Editing a minibinder against RNA polymerase subunit sigma-70

An arginine flanked by leucines and alanines marks a largely helical site on the target, RNA polymerase subunit sigma-70 from unclassified Alphaproteobacteria. The sequence used may be a single domain of the protein. All structures and binding effects described here are computed, and none has been tested by experiment.

Target: MARDRTELHRDLVALVPQLRRFAYALTRHADDADDLVQATMERVLSRPMPDDVELVKWMFRVSRNIWFDDLRSRKVRRDAAKEIAADVMLDASTEERVAAQAMLRRAQEGIDALPQEQREVLAMVAIAGMAYREAAETLSIPIGTVMSRLARARAALAAHLEAVS

Starting binder, 81 residues: MSEEADEALAELASLLDDIDDAEDISDARKREIKELLRFIARILLHPDPGTSPEEDEEYARELRRYLKRVREALREAARRR

The predicted pose of the binder on its target:
């Protein structure tokens, strides 16, 4: 069923927080996640919505495809200065409120230690709510691989949080 | 959703409120912290056919313990200001 443009715009805006969480899972950096969200919204608004897909799933598929294209185009070498600035701000957090920020920093380290393949599965299944079969199709991997990557990522994160608690 | 997951989500909500109320954290940093915490919770609380219900409950307990410690540390820092 086609939606009018006003209803579609409203629905897309309501999904931005979820899309940002998905984008952060893929990119691991807040600025890159914001860029990905913007690119996703521009792409989704410029194309007709497919009739047989949920808006949320379509948006996440578009977002993942944009990110995958960026990786192929070697945007990995983008602006190291942004990463250095973010690292400096994290180091500045050695102010007197160290315990809470240390725990949060260590949790971030646990997520950063996950292989990219595990983060992709987490983003699609745990964050975006995709069925395992849909994630497997989007990633072009067996469904059993989706399941094992998700289980390993969850176990690794849980063990990491227990070690720092 | 299990009782352990509900308790972990309640702890998360309380911690997110405490972060919003923190006076010495920039708005940009608050957003990053909240996104991180929500991301962790969604991962650990996600039901997975590859894990038993008992394993899922243990993940929820581990999350709740972690969130309690972060929240207490944050409140303790606020009291010292």
């Amino acid at each position: 069923m086609a939606r009018d443009r006003t209803e579609l715009h409203r629905d897309l805006v309501a999904l931005v927080p979820q899309l940002r969480r998905f984008a952060y899972a893929l990119t691991r950096h807040a600025d890159d996640a914001d860029d990905l969200v913007q690119a996703t919204m521009e792409r989704v608004l410029s194309r007709p919505m497919p009739d047989d897909v949920e808006l949320v799933k379509w948006m996440f598929r578009v977002s993942r495809n944009i990110w995958f294209d960026d990786l192929r185009s070697r945007k990995v070498r983008r602006d190291a200065a942004k990463e250095i600035a973010a690292d400096v701000m994290l180091d500045a957090s050695t102010e007197e409120r160290v315990a809470a920020q240390a725990m949060l920093r260590r949790a971030q380290e646990g997520i950063d230690a996950l292989p990219q393949e595990q983060r992709e599965v987490l983003a699609m299944v745990a964050i975006a709510g995709m069925a395992y079969r849909e994630a497997a199709e989007t990633l072009s991997i067996p469904i059993g691989t989706v399941m094992s990557r998700l289980a390993r990522a969850r176990a690794a994160l849980a063990a990491h949080l227990e070690a720092v608690s | 959703m299990s009782e352990e997951a509900d308790e972990a989500l309640a702890e998360l909500a309380s911690l997110l409120d405490d972060i919003d109320d923190a006076e010495d954290i920039s708005d940009a940093r608050k957003r990053e912290i909240k996104e991180l915490l929500r991301f962790i919770a969604r991962i650990l609380l996600h039901p997975d056919p590859g894990t038993s219900p008992e394993e899922d409950e243990e993940y929820a307990r581990e999350l709740r313990r972690y969130l309690k410690r972060v929240r207490e540390a944050l409140r303790e820092a606020a009291r010292r200001r």

That arginine is the target's R154. The starting binder meets it with the end of helix 2, the following loop and the beginning of helix 3, while other parts of those helices lie against target M103, L104 and I111. Each trial edits the binder and is compared with the reference, the best design so far.

Trial 1 changes D to N at position 48, in the loop, and E to I at position 62, in helix 3. Predicted affinity rises, and this design becomes the reference. Binder D48 had a salt bridge with target R154 and a hydrogen bond to Y132; the neutral N48 bonds to the backbone of target M147 instead. Binder E62 sat near the target's equally negative E162, whereas I62 packs against A158 and E162. Replacing repulsion with packing plausibly helps, though the edits are not tested apart.

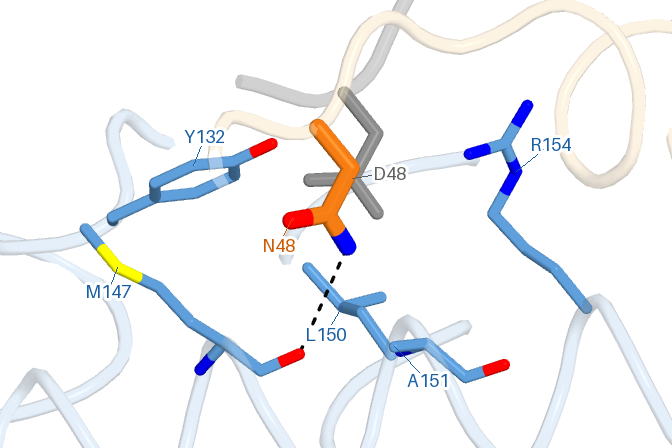
D to N at position 48, with the old side chain in gray, the new in orange, and target residues including Y132, M147 and R154 in blue. These views use one predicted model apiece and draw its polar contacts as dashes; the text follows the consensus of the predictions, so the two can differ.

Trial 2 changes R to E at position 29, in helix 2, and H to M at position 46, in the loop. The pair is predicted to bind better and joins the reference. Position 29 trades a salt bridge with target D87 for a hydrogen bond to Q101. Position 46 gives up its hydrogen bond to target Y132, keeps V125 and adds packing against L150 and R154. Flexible, nonpolar methionine may suit that surface, but either edit could account for the gain.

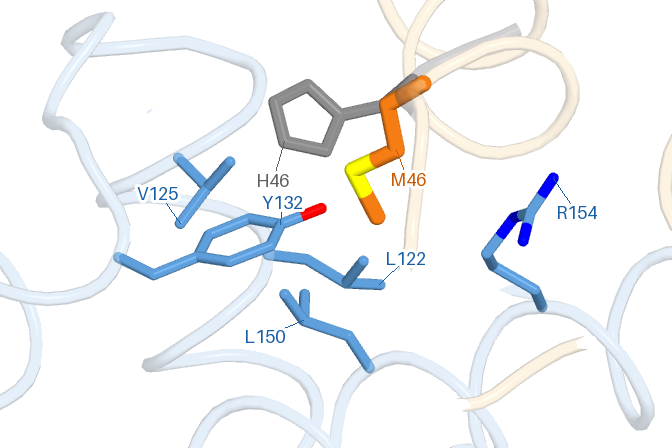
H to M at position 46, with target V125, Y132, L150 and R154.

Trial 3 changes I to F at position 43, in helix 2, and T to E at position 51, in the loop. The design is inferior by the score, so the reference stays. The phenylalanine reaches target A126 and A153 but loses the isoleucine's backbone hydrogen bond to R154. Binder E51 turns a hydrogen bond with that arginine into a salt bridge. The ring may fit poorly despite touching more of the target.

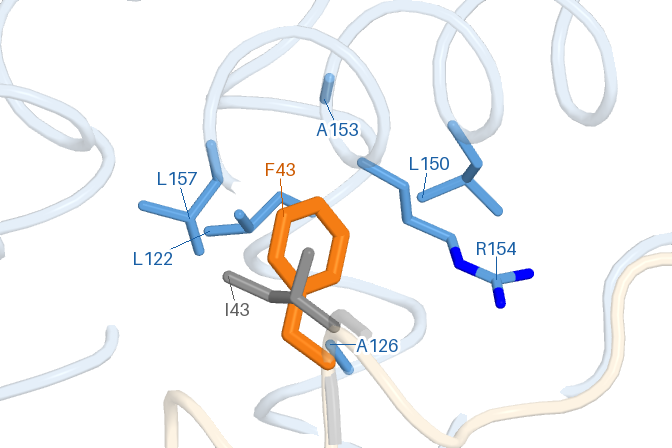
I to F at position 43, with target L122, A126, R154 and L157.

Trial 4 changes E to D at position 29 and L to M at position 36, both in helix 2. Predicted affinity decreases, and neither is kept. The shorter acid still bonds to target Q101. Methionine retains the leucine's contacts with target R21, L104 and Q108 and adds A107, while binder F39 slips off target L122. These small shifts offer no clear explanation.

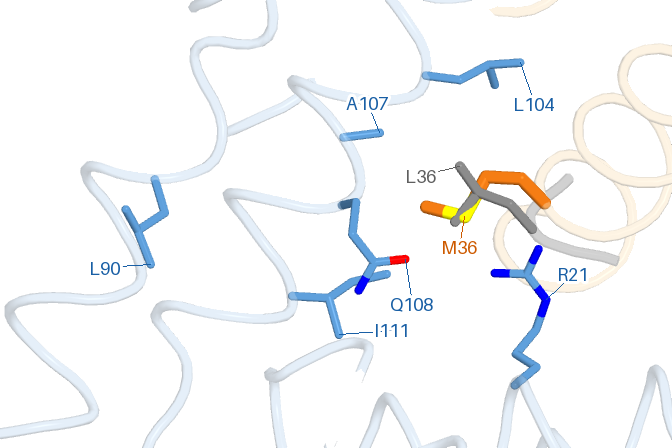
L to M at position 36, with target R21, L104, A107 and Q108.

Trial 5 changes L to F at position 36 and D to S at position 56, in helix 3. This variant is predicted to bind worse and is set aside. Binder F36 touches the same residues as the methionine did. Serine, short and uncharged, cannot replace the salt bridge from D56 to target R154, and binder I43 also loses its backbone bond to that arginine. A less securely held R154 is one likely cost.

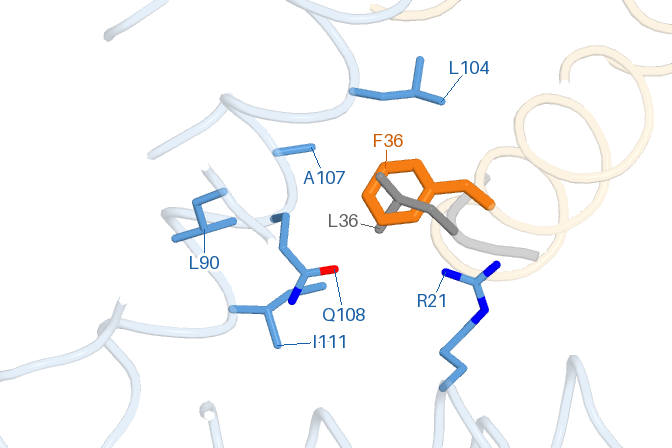
L to F at position 36, with target R21, L104, A107 and Q108.

Trial 6 changes R to M at position 42, in helix 2, and I to F at position 43. Predicted affinity falls sharply, and both are discarded. Methionine still rests on target A126 but cannot make the arginine's hydrogen bond to its backbone. Binder F43 keeps its backbone bond to target R154 this time, while binder M46 loses its packing on L150 and R154. The ring's bulk is a reasonable suspect, although it is never tested alone.

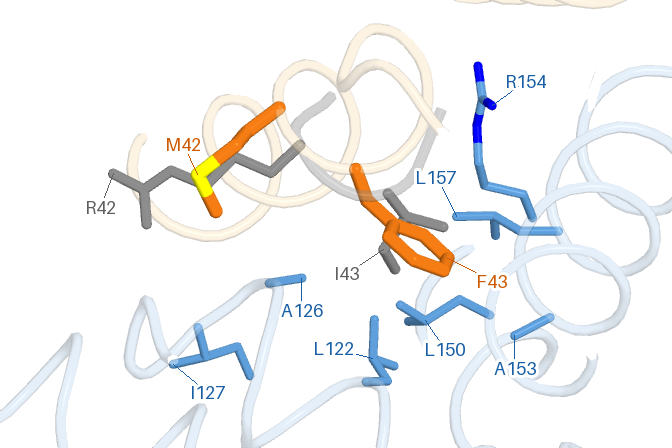
R to M at position 42 and I to F at position 43, with target L122, A126, R154 and L157.

Trial 7 changes E to Y at position 29 and P to R at position 49, in the loop. Predicted affinity holds about level, and the reference stands. Tyrosine packs against target Q101 in place of the glutamate's hydrogen bond. Arginine keeps the proline's contact with target M147 but leaves Y132. Neither lost interaction appears essential.

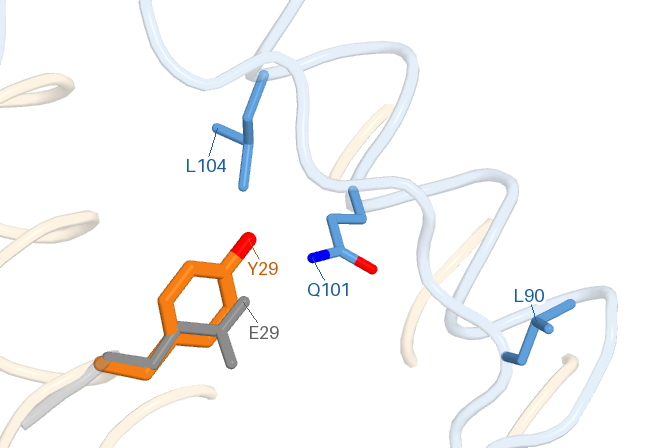
E to Y at position 29, with target L90, Q101 and L104.

Trial 8 changes E to V at position 35 and F to W at position 39, both in helix 2. The result is inferior by the score and is dropped. Position 35 shifts from target P17 to R21. Binder F39 had nestled among target R21, I111, L122, A126 and I127, but tryptophan keeps only R21 and I127. The larger ring probably cannot settle as deeply into this nonpolar hollow.

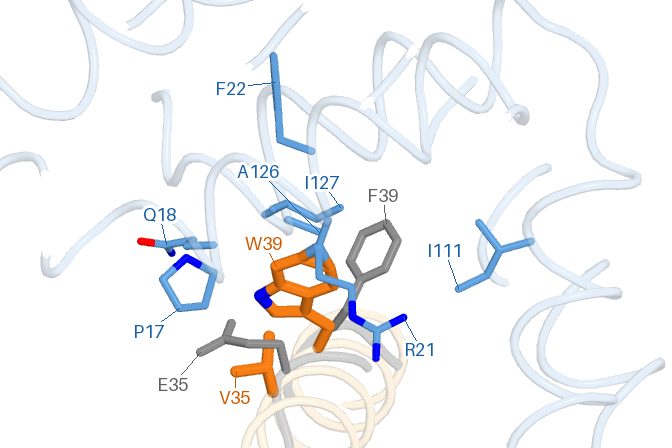
E to V at position 35 and F to W at position 39, with target P17, R21, I111 and I127.

Trial 9 changes R to K at position 42 and R to E at position 69, in helix 3. The design is predicted to bind about as well and is not adopted. Lysine stays against target A126 without the backbone hydrogen bond, so losing that bond is unlikely by itself to explain trial 6. Binder E69 leaves target S165 but remains on M103, suggesting that this contact tolerates either charge.

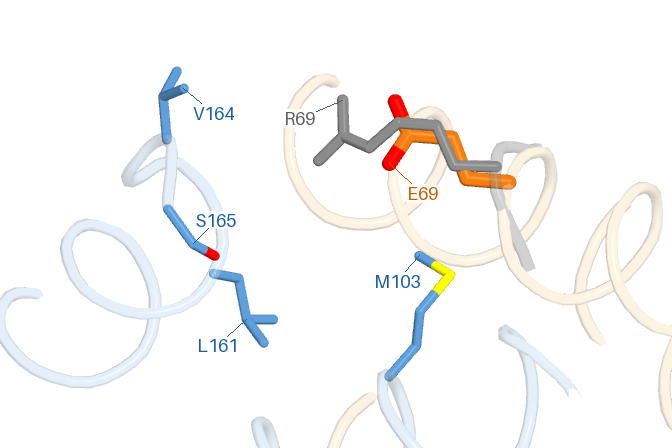
R to E at position 69, with target M103 and S165.

Trial 10 changes E to K at position 29 and Y to F at position 66, in helix 3. The two designs are comparable by the score, so the reference remains. Lysine abandons target Q101 and only grazes L90 and D91. Phenylalanine lacks the hydroxyl that bonded to the backbone of target M103, yet still covers M103 and L161 and adds A107. The ring seems to matter more than the hydroxyl.

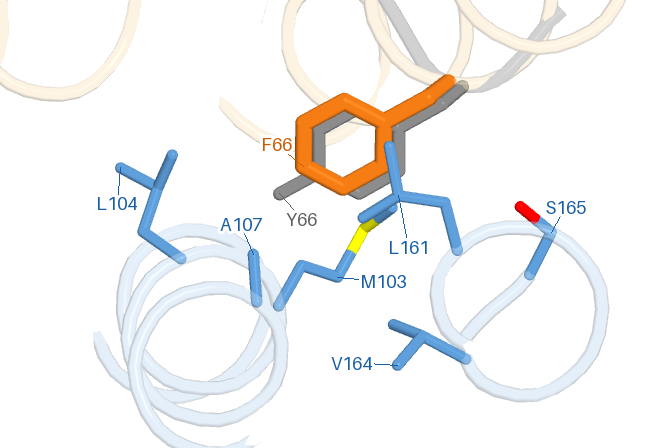
Y to F at position 66, with target M103, A107 and L161.

Trial 11 changes R to Y at position 42 and I to V at position 43. Predicted affinity decreases, and the edits are left behind. Tyrosine lies on target V125 and A126 without the arginine's hydrogen bond. Valine keeps the isoleucine's partners, target L122, R154 and L157, but with one carbon fewer it may fill the space less well. The contacts do not settle which edit is responsible.

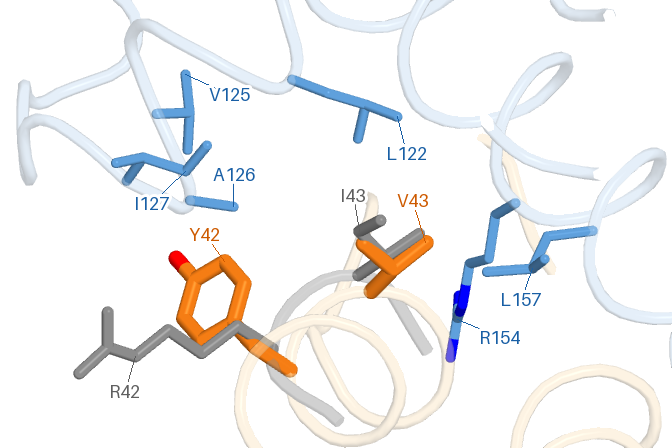
R to Y at position 42 and I to V at position 43, with target L122, V125, A126 and L157.

Trial 12 changes N to D at position 48 and I to Y at position 62. Predicted affinity is essentially unchanged, as is the reference. Aspartate exchanges the bond to target M147 for its original salt bridge with R154, and tyrosine packs on target A158 and E162 as isoleucine did. Since D48 returns without evident cost, the gain in trial 1 may owe more to removing binder E62.

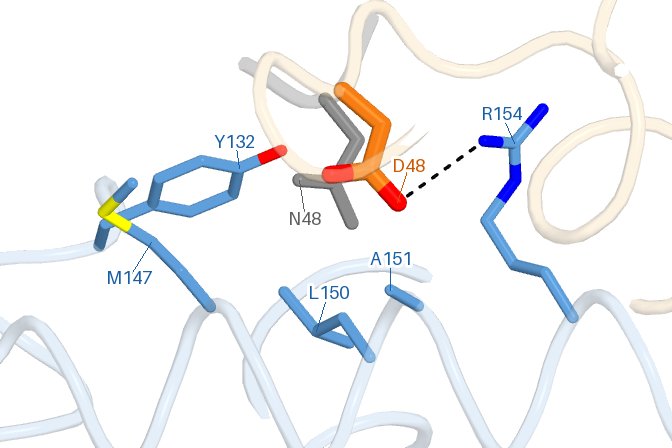
N to D at position 48, with target M147 and R154.

Trial 13 changes L to W at position 44, in helix 2, and V to E at position 70, in helix 3. The variant is predicted to bind far worse and is rejected. Tryptophan keeps the leucine's contacts and extends to target L161. Glutamate gains a salt bridge with target R106 but puts a charge against nonpolar M103, where valine sat. Binder L36 and L37 lose contact with target R21 and L104 respectively, suggesting that bulk, charge or both disturb the fit.

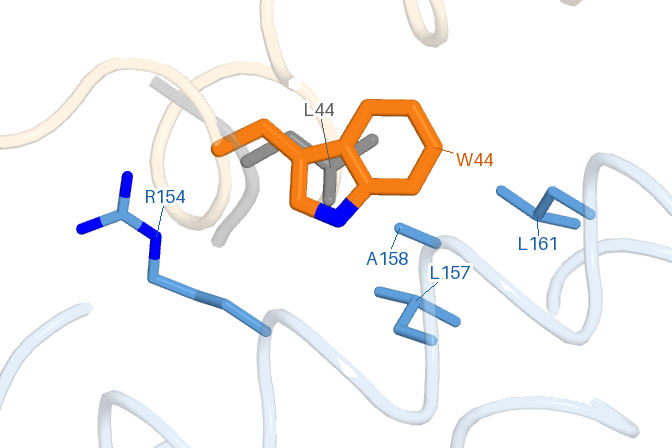
L to W at position 44, with target R154, L157, A158 and L161.

Trial 14 changes M to W at position 46 and L to I at position 74, in helix 3. Predicted affinity falls, leaving the reference in place. Isoleucine touches target A100 just as leucine did. Tryptophan hydrogen-bonds to target Y132, as the starting histidine did, but gives up L150 and both the packing and the backbone bond with R154. Position 46 is therefore the likelier cause.

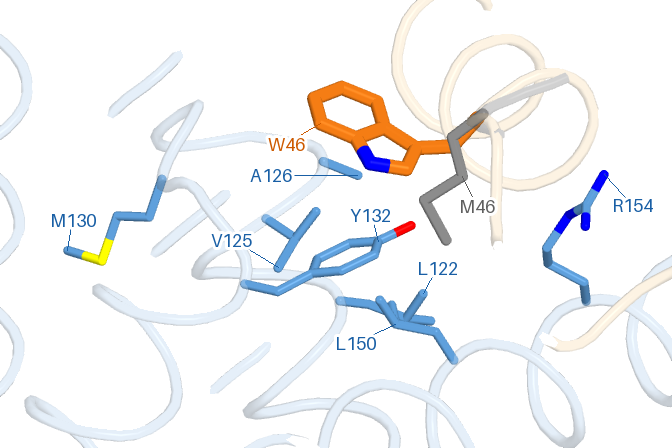
M to W at position 46, with target V125, Y132, L150 and R154.

Trial 15 changes L to F at position 36 and Y to P at position 66. The design is far inferior by the score and is not retained. Binder F36 moves off target R21 toward A107 and I111. Proline loses the tyrosine's hydrogen bond and its contact with target L161, and binder R69 and A73 lose packing farther along. Proline lacks the backbone NH that a helix relies on, so it may distort helix 3.

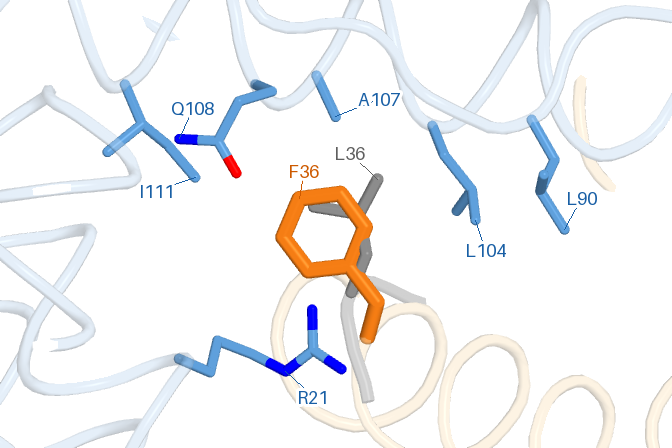
L to F at position 36, with target R21, L104, A107 and I111.

Trial 16 changes M to W at position 46 and A to W at position 73, in helix 3. Predicted affinity decreases, and the reference is kept. Binder W46 again favors target Y132 over L150 and R154. Binder W73 touches A100 but loses the alanine's contact with target A99, and its neighbor L74 comes off A100. A large ring may hold these closely spaced helices apart, though W46 could explain the decline too.

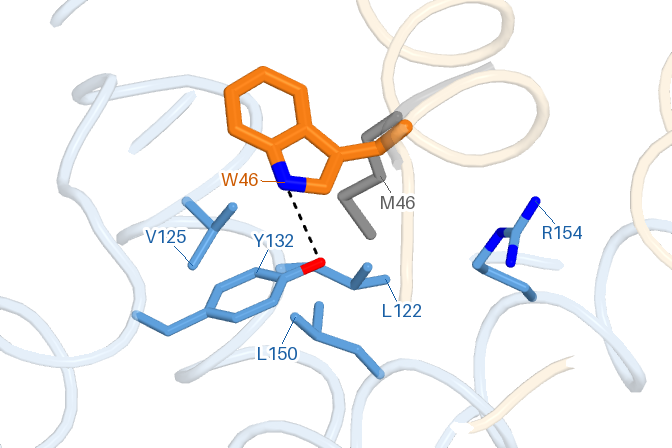
M to W at position 46, with target V125, Y132, L150 and R154.

Trial 17 changes L to I at position 44 and N to T at position 48. Predicted affinity stays about the same, so neither is carried forward. Isoleucine preserves the leucine's contacts and adds target L161. Threonine leaves target M147 to pack on L150 and A151 and bond to R154, while binder I43 and T51 lose their bonds to that arginine. The gains and losses may roughly cancel.

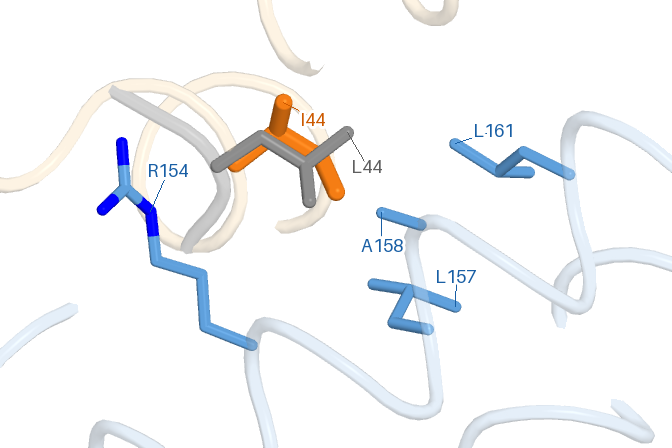
L to I at position 44, with target R154, L157, A158 and L161.

The best design overall comes from trial 2 and carries E29, M46, N48 and I62. It is predicted to bind far better than the starting binder, and its interface is modeled with confidence.

Final binder: MSEEADEALAELASLLDDIDDAEDISDAEKREIKELLRFIARILLMPNPGTSPEEDEEYARILRRYLKRVREALREAARRR

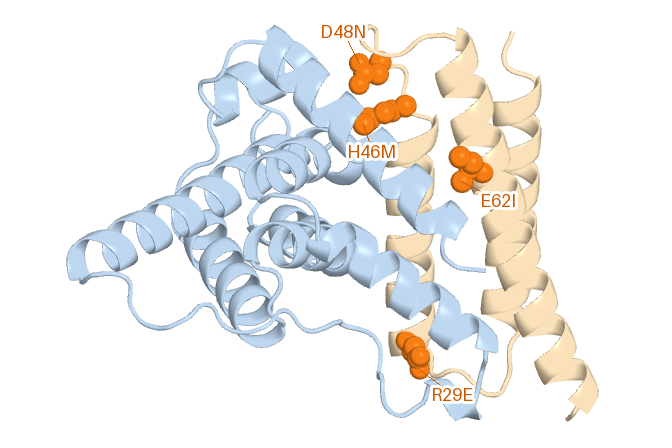
The final complex, with the target in pale blue, the binder in pale orange and the side chains that differ from the start as orange spheres.

Because every trial pairs two edits, preferences at single positions are inferences. The predictions favor a binder that surrounds target R154 with backbone hydrogen bonds from positions 43, 44 and 46, a hydrogen bond from T51 and a salt bridge from D56. Beside this network they favor closely fitted nonpolar side chains: leucine at 36, phenylalanine at 39, isoleucine at 43, leucine or isoleucine at 44, and methionine at 46. On helix 3 they favor an uncharged residue such as isoleucine or tyrosine at 62, near target E162, an aromatic ring at 66, and small nonpolar residues at 70 and 73.

Positions 29, 48, 49 and 69 appear more permissive, and lysine can stand in for arginine at 42. The predictions argue against larger rings at 36, 39, 43, 44, 46 and 73, acids at 62 and 70, proline at 66, and removing the acid at 56. On this target, predicted affinity seems to depend more on snug fit than on added bulk or extra salt bridges.